Fitting a minibinder to an acidic face of a DUF2642 protein

How could a small helical protein grip a surface where carboxylates lay right beside greasy side chains? Nonpolar groups are favorable to bury, but a carboxylate that loses its water needs a polar partner in return. That was the problem posed by this site on a DUF2642 domain-containing protein from Saccharibacillus. Every effect on binding described here came from calculations on modelled structures, not from experiment.

The target sequence was: MERMGQFNRRRGLRREVLGRLYDSWFELAGEPVILTGDEINGEIERKLAYRYLAEKGLLRMSPVGDGSFEVSITVQGIDRIEMTTGENE

The 67-residue starting binder was: SIEVVRAIVRYVKAAAERMSPREGLRLLRALLRVLRRLARNPDGSPDFRRRVRELMVEVFEFIRELA

In silico complex, binder last:
Amino acid sequence: MERMGQFNRRRGLRREVLGRLYDSWFELAGEPVILTGDEINGEIERKLAYRYLAEKGLLRMSPVGDGSFEVSITVQGIDRIEMTTGENE
Amino acid sequence: SIEVVRAIVRYVKAAAERMSPREGLRLLRALLRVLRRLARNPDGSPDFRRRVRELMVEVFEFIRELA
Repeated sequence: MERMGQFNRRRGLRREVLGRLYDSWFELAGEPVILTGDEINGEIERKLAYRYLAEKGLLRMSPVGDGSFEVSITVQGIDRIEMTTGENE
Repeated sequence: SIEVVRAIVRYVKAAAERMSPREGLRLLRALLRVLRRLARNPDGSPDFRRRVRELMVEVFEFIRELA
């Protein structure tokens, strides 16, 4: 059934988004990334994934104009990535 | 002006390619910090700040390609 498939795709997208922000945090020495308006408005599932993670406190989004945001992973998001990765190791 | 900022970005990207990966990454991170200050400066026009943010995205992508 497609409901279970949707559930898994949405969970996977959220994990992907958070994982990319985790990598960016260390690659950029703590500088936030820019999420452009084109990126956030281009796909509703991705927009909702960012919003979901922000409401969970796993990432921070701050508007910077023109529909764009500064986005960074939070300490809670870092802990979440490292906890789940450690559990699978 | 935005043209000056673009020239600086071009120069720094070229310089970073001639350095060790560690030194190049350090230089590119410093560039991002400068660009962020410009993008946050309220004296800059909204258009200037938007264009600076576009250049920041370009630098983000460049860093990912080098890593």

The binder presented its second and third helices to the target. From helix 2, R29 reached the backbone of target F26 and E27, R36 paired with target E31 and E70, and R40 also paired with E70. From helix 3, R50 and R53 met target D66, and R64 met target S24 and E27. Binder V57, F60 and I63 covered a nonpolar patch formed by target L28, V33 and I34. Each trial put mutations into the best design so far, the template, and was compared with it.

With R36K+R53I, in trial 1, the predicted association with the target deteriorated. Binder R36 and R53 had each combined salt bridges with a backbone hydrogen bond, to target P32 and V64 respectively. Lysine kept the charge with less reach, and isoleucine offered neither charge nor a side-chain donor. The variant could not be placed reliably, so its new contacts were unknown.

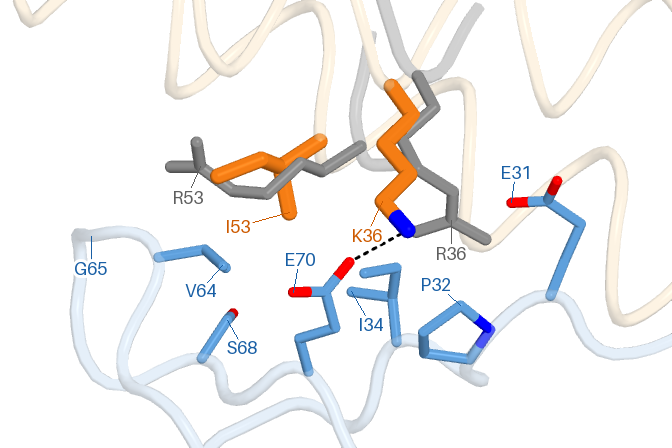
R36K+R53I near target E31, P32, V64 and E70, with old side chains gray, new ones orange and target residues blue. The close-ups each come from a single predicted structure, whose polar contacts are dashed; the text counts only contacts that most of the models share.

In trial 2, the model suggested that L25F+R50Q left affinity lower than before. Binder L25, on helix 2, had only grazed target E27, while R50 had paired with target D66. No dependable pose emerged, leaving it open whether the bulky ring or the lost charge was responsible.

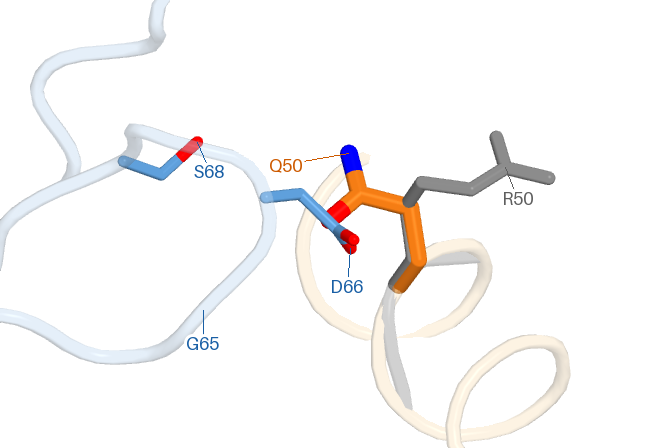
R50Q overlaid on the template's pose, near target G65, D66 and S68.

The R29Y+R64H variant of trial 3 was predicted to be a worse binder than the template. Binder R29 had lain across target L28 and A29 while donating to the nearby backbone, and R64 had paired with target E27. Both replacements were rigid rings with little or no charge, and the binding geometry became uncertain.

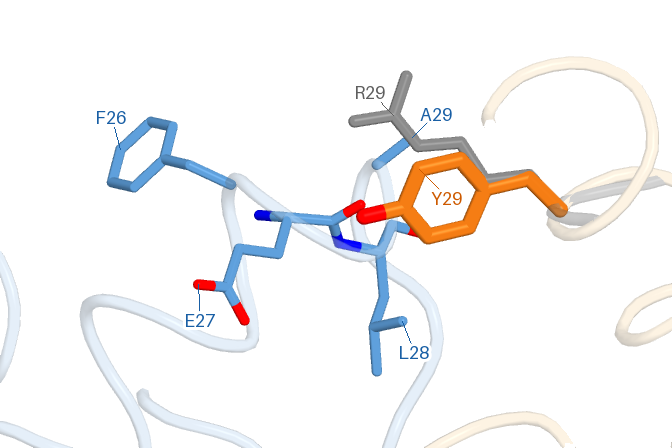
R29Y overlaid on the template's pose, near target F26, E27, L28 and A29.

In trial 4, the R29Y+P46H variant's affinity was estimated to be lower than the template's, again without a trustworthy pose. Binder P46, in helix 3, had no lasting target contact. Suspicion therefore fell on the recurring tyrosine, which probably could not reproduce arginine's hydrogen bonds to the target backbone.

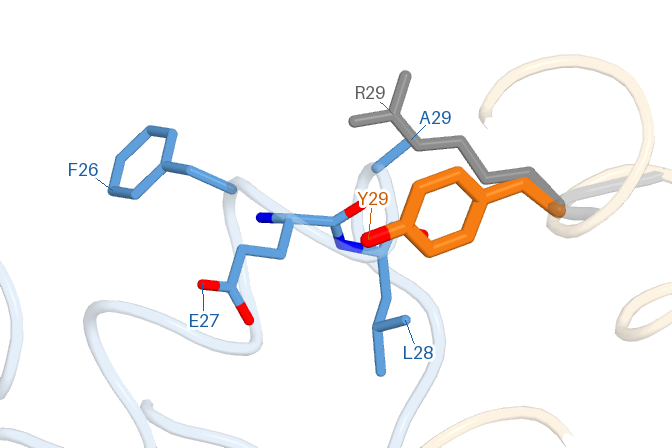
R29Y overlaid on the template's pose, beside target residues F26 to A29.

When M56R+F60I went into helix 3 in trial 5, predicted affinity rose sharply. Binder M56 had scarcely reached target I34, whereas R56 formed a salt bridge with target E31 and a hydrogen bond to the P32 backbone, taking both over from binder R36. Binder F60 had spanned target L28, V33 and I34, and the smaller I60 rested on L28. Binder L32 also settled against target E31. A long cation plausibly suited this acidic border, and a compact side chain may have let the helices seat better, though the effects were not separated. This became the template.

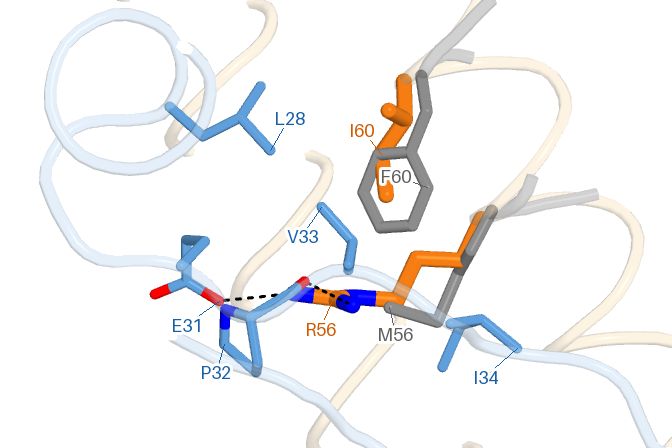
M56R+F60I with target L28, E31, P32, V33 and I34.

With L32F+R53E, in trial 6, the modelled association deteriorated badly, and no convincing pose remained. Binder L32, on helix 2, had fitted against target L28 and E31, where a ring might have been too bulky. Glutamate at binder position 53 would have faced target D66 with a like charge, a likely source of repulsion.

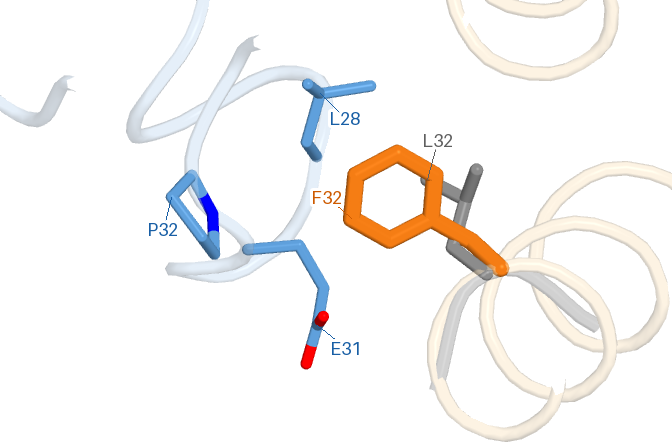
L32F overlaid on the template's pose, near target L28, E31 and P32.

In trial 7, the model suggested that R50A+V57I left affinity higher than before. Binder R50 by then merely leaned on target D66, and alanine gave up most of that contact. I57 touched target I34 as valine had, with an extra carbon that may have filled the space better. Binder R56 exchanged its bonds to target E31 and P32 for contact with I34, and binder R53 gained contact with target G65. Both mutations were carried forward.

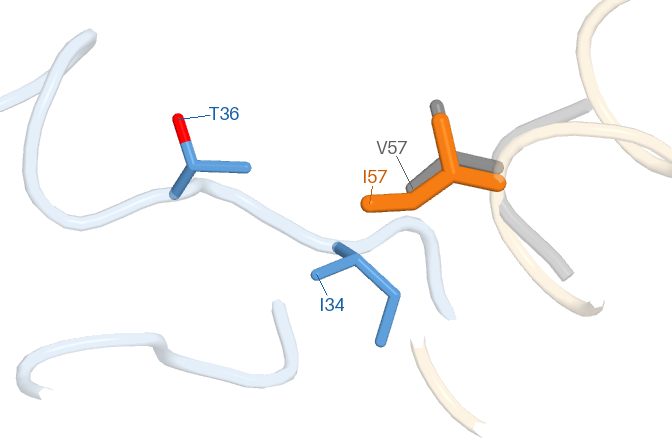
V57I beside target I34 and T36.

The R22E+F62M variant of trial 8 was predicted to be a better binder than the template. Neither position, on helices 2 and 3 respectively, held a steady target contact before or after. Binder R64 regained a salt bridge to target E27 that had lapsed since the start, but the contacts did not explain how the mutations helped. The variant became the template.

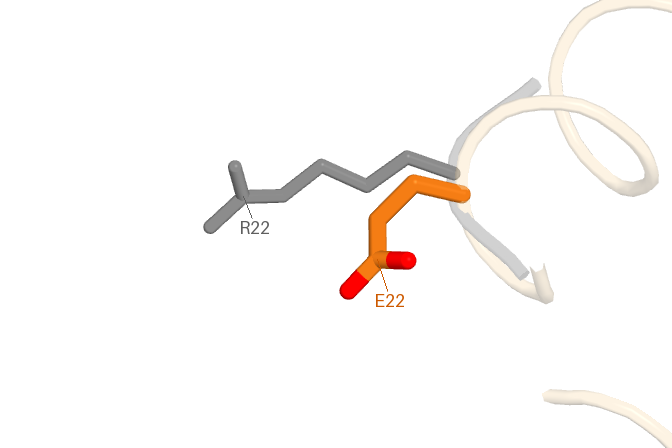
R22E, with no target residue close enough to be drawn.

In trial 9, the A50S+R64H variant's affinity was estimated to be close to the template's, so it was not adopted. Serine added a hydrogen bond to target D66. Histidine kept the hydrogen bond to target S24 and touched E27 without a salt bridge, while binder R29 slipped off target L28 and A29. Gains and losses may have cancelled. This tolerance of histidine also pointed toward R29Y as the trouble in trial 3.

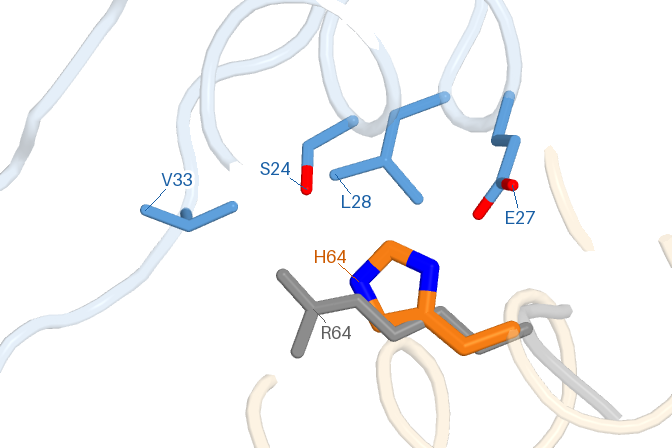
R64H with target S24, E27, L28 and V33.

When R53F+I63V went into helix 3 in trial 10, predicted affinity fell steeply. Phenylalanine lay against target I34 and V64, but lost arginine's salt bridge to D66 and hydrogen bond to the V64 backbone. Binder V63 still touched target L28, while binder L32 lost its hold on target L28 and E31. Nonpolar contact seemed a poor substitute for arginine's polar bonds, although the shorter valine may have contributed.

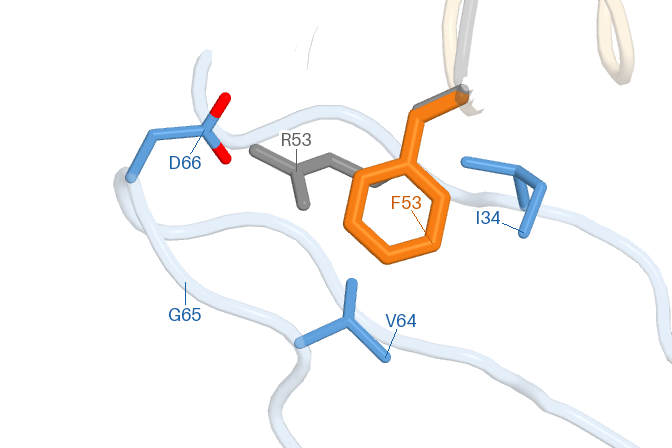
R53F with target I34, V64, G65 and D66.

With R64K+A67M, in trial 11, the predicted association held, and the template stayed. Lysine reproduced arginine's bonds to target S24 and E27, and methionine at the binder's C-terminus rested on target E27 as alanine had. Binder R29 lost touch with target L28. This end of the interface appeared forgiving.

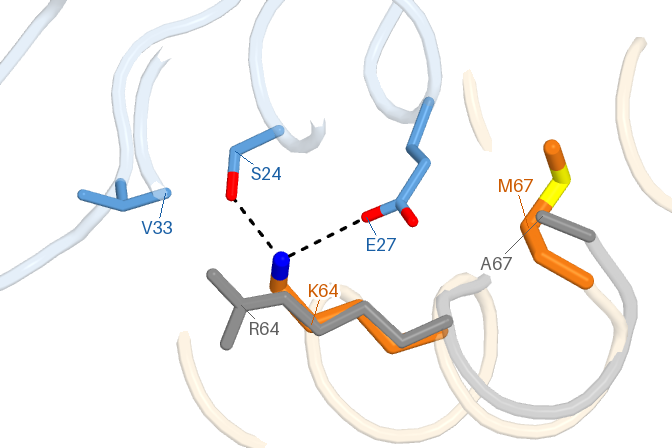
R64K+A67M with target S24, E27 and V33.

In trial 12, the model suggested that R36D+R53F left affinity far lower than before, with no reliable placement. Binder R36 had rested on target P32 and paired with E70, so aspartate would have brought a negative charge toward an acid. Phenylalanine again removed the cation that served target D66.

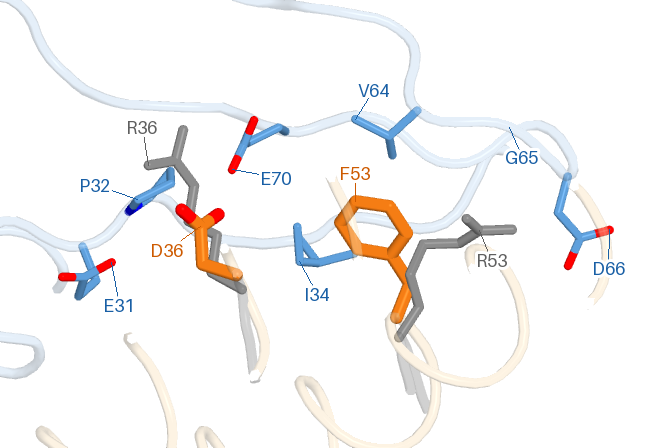
R36D+R53F near target E31, P32, V64, D66 and E70.

The R53Y+A67Y variant of trial 13 was predicted to be a much worse binder than the template, and its pose was unresolved. Tyrosine's hydroxyl could donate a hydrogen bond, but could not replace binder R53's salt bridge to target D66. The other ring, replacing the alanine beside target E27, might also have interfered.

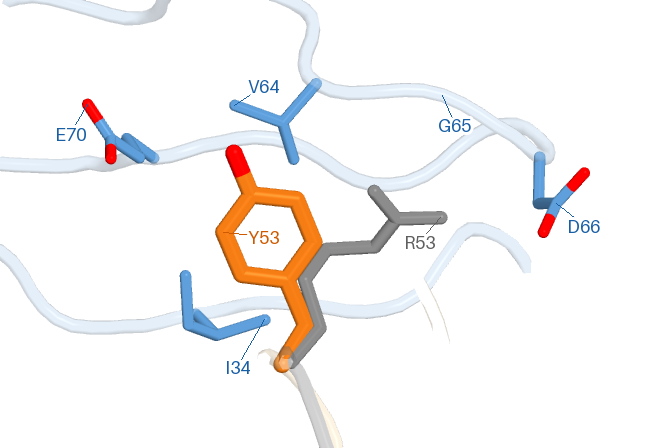
R53Y overlaid on the template's pose, near target I34, V64, G65 and D66.

In trial 14, the R33L+I57V variant's affinity was estimated to be far below the template's. Binder R33, on helix 2, had lain against target E31, which leucine hardly reached. Valine still touched target I34, but binder R29 came away from target L28 and A29. Together with trial 7, this hinted that isoleucine fitted better, though losing a cation beside target E31 could have mattered as much.

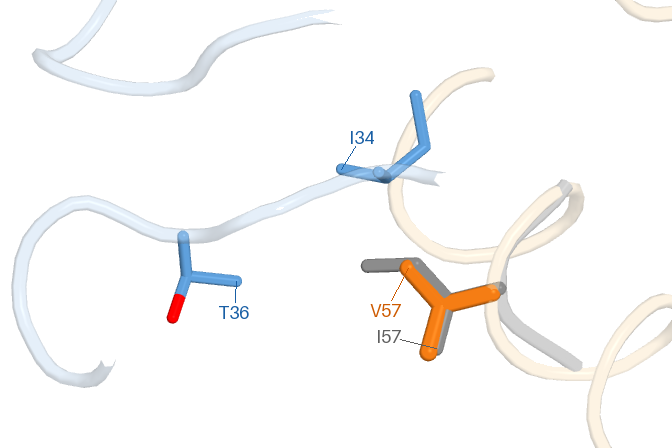
I57V beside target I34 and T36.

When R33H+R36K went into helix 2 in trial 15, predicted affinity fell. Histidine added a hydrogen bond to target E31, and lysine moved the salt bridge from target E70 to E31. Binder R29 lost contact with target L28, and binder R64 lost its pairing with target E27. As in trial 1, keeping the charge at position 36 was not enough, perhaps because arginine's reach mattered.

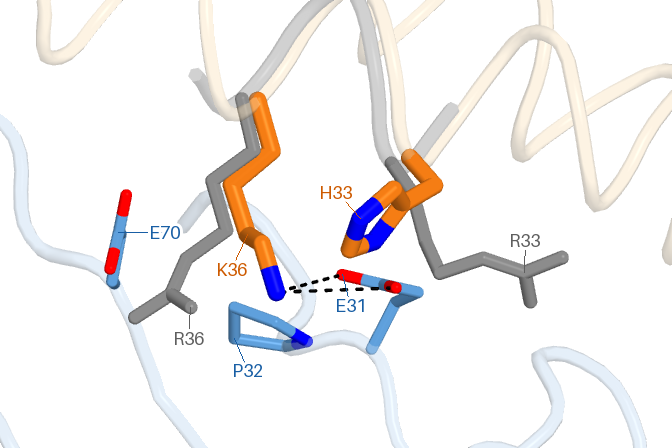
R33H+R36K with target E31, P32 and E70.

With L32Y+I60L, in trial 16, the modelled association deteriorated. Tyrosine kept leucine's contacts, extended to target I34 and hydrogen bonded to the backbone of target P32 and I34, while binder R56 regained its bond to P32. However, binder I60 had by then been touching both target L28 and V33, and leucine kept only L28. Binder R29 also left target A29. The added bonds may not have repaid a poorer fit over the nonpolar patch.

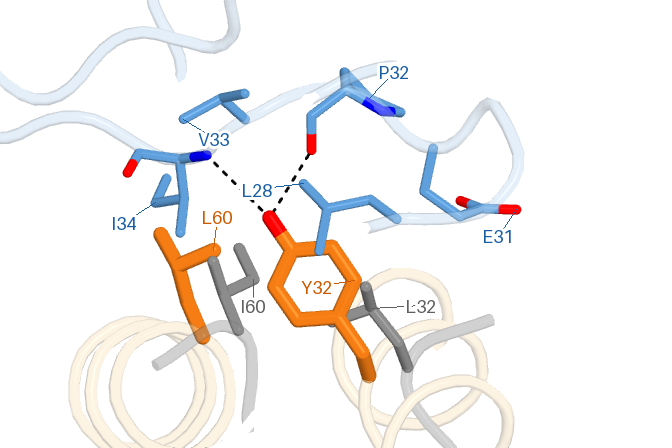
L32Y+I60L with target L28, E31, P32, V33 and I34.

In trial 17, the model suggested that R36N+R40N left affinity much lower than before. Both helix 2 asparagines found hydrogen bonds, N36 to target E31 and N40 to target E70. Yet the salt bridge from binder R36 to target E70 was gone, as was its contact with P32, and binder R29 left target L28. Since R40 had by then only brushed E70, position 36 was the likelier cause.

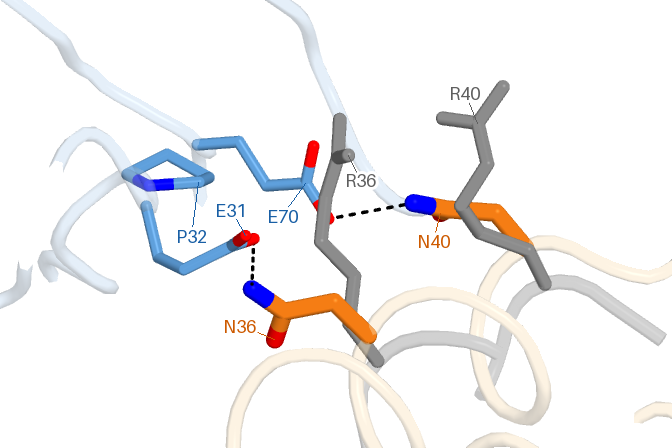
R36N+R40N with target E31, P32 and E70.

The R56V+I60L variant of trial 18 was predicted to be a far worse binder than the template, with no credible pose. In the template, binder R56 lay along target I34 and now paired with E70. Valine had neither that length nor that charge, and leucine may again have fitted target V33 poorly.

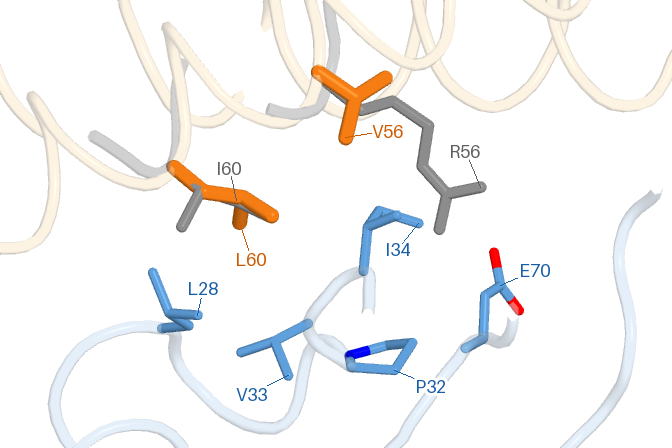
R56V+I60L near target L28, V33, I34 and E70.

In trial 19, the R29E+R56E variant's affinity was estimated to be far below the template's, and it could not be positioned with confidence. Glutamate could neither donate binder R29's hydrogen bond to the target E27 backbone nor replace binder R56's salt bridge to target E70. Both new charges were probably repelled by the acidic surface.

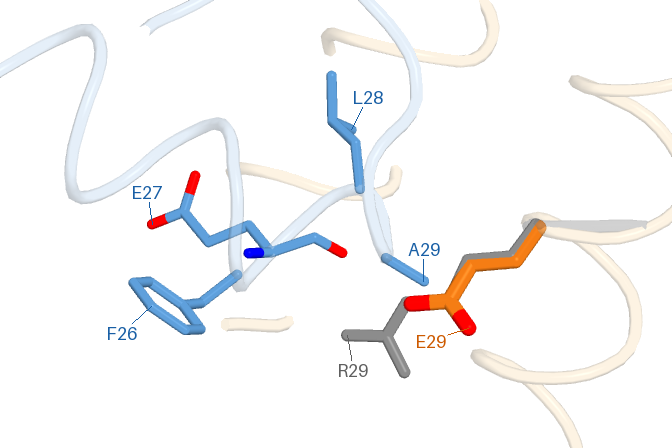
R29E overlaid on the template's pose, near target F26, E27, L28 and A29.

The best design was therefore the template from trial 8, carrying R22E+R50A+M56R+V57I+F60I+F62M. It had a confidently modelled interface and was predicted to bind far better than the starting binder.

Its sequence was: SIEVVRAIVRYVKAAAERMSPEEGLRLLRALLRVLRRLARNPDGSPDFRARVRELRIEVIEMIRELA

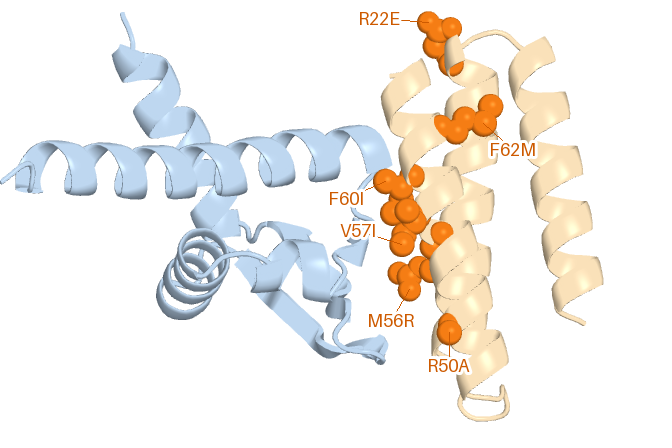
The final complex, with the target pale blue, the binder pale orange and side chains that differ from the start as orange spheres.

So what did this target want? The predictions favored a compact aliphatic center ringed by arginines, with the caution that mutations always came in pairs. At the center, binder L32, I60 and I63 covered target L28, with I60 also reaching V33, and binder I57 met target I34. Around them, binder R53 served target D66 and the V64 backbone, binder R36 and R56 shared target E70, binder R33 lay against target E31, and binder R29 held the target E27 backbone. Arginine probably suited these places because its long stem could lie on nonpolar atoms while its tip bonded to oxygens.

There was more freedom at the edges, where binder position 50 accepted alanine or serine, position 64 lysine or histidine, and position 67 methionine. The predictions disfavored acids at binder positions 29, 36, 53 and 56, aromatic rings at 29, 32 and 53, leucine at 60, and shorter substitutes for the ring of arginines, even those that made new hydrogen bonds.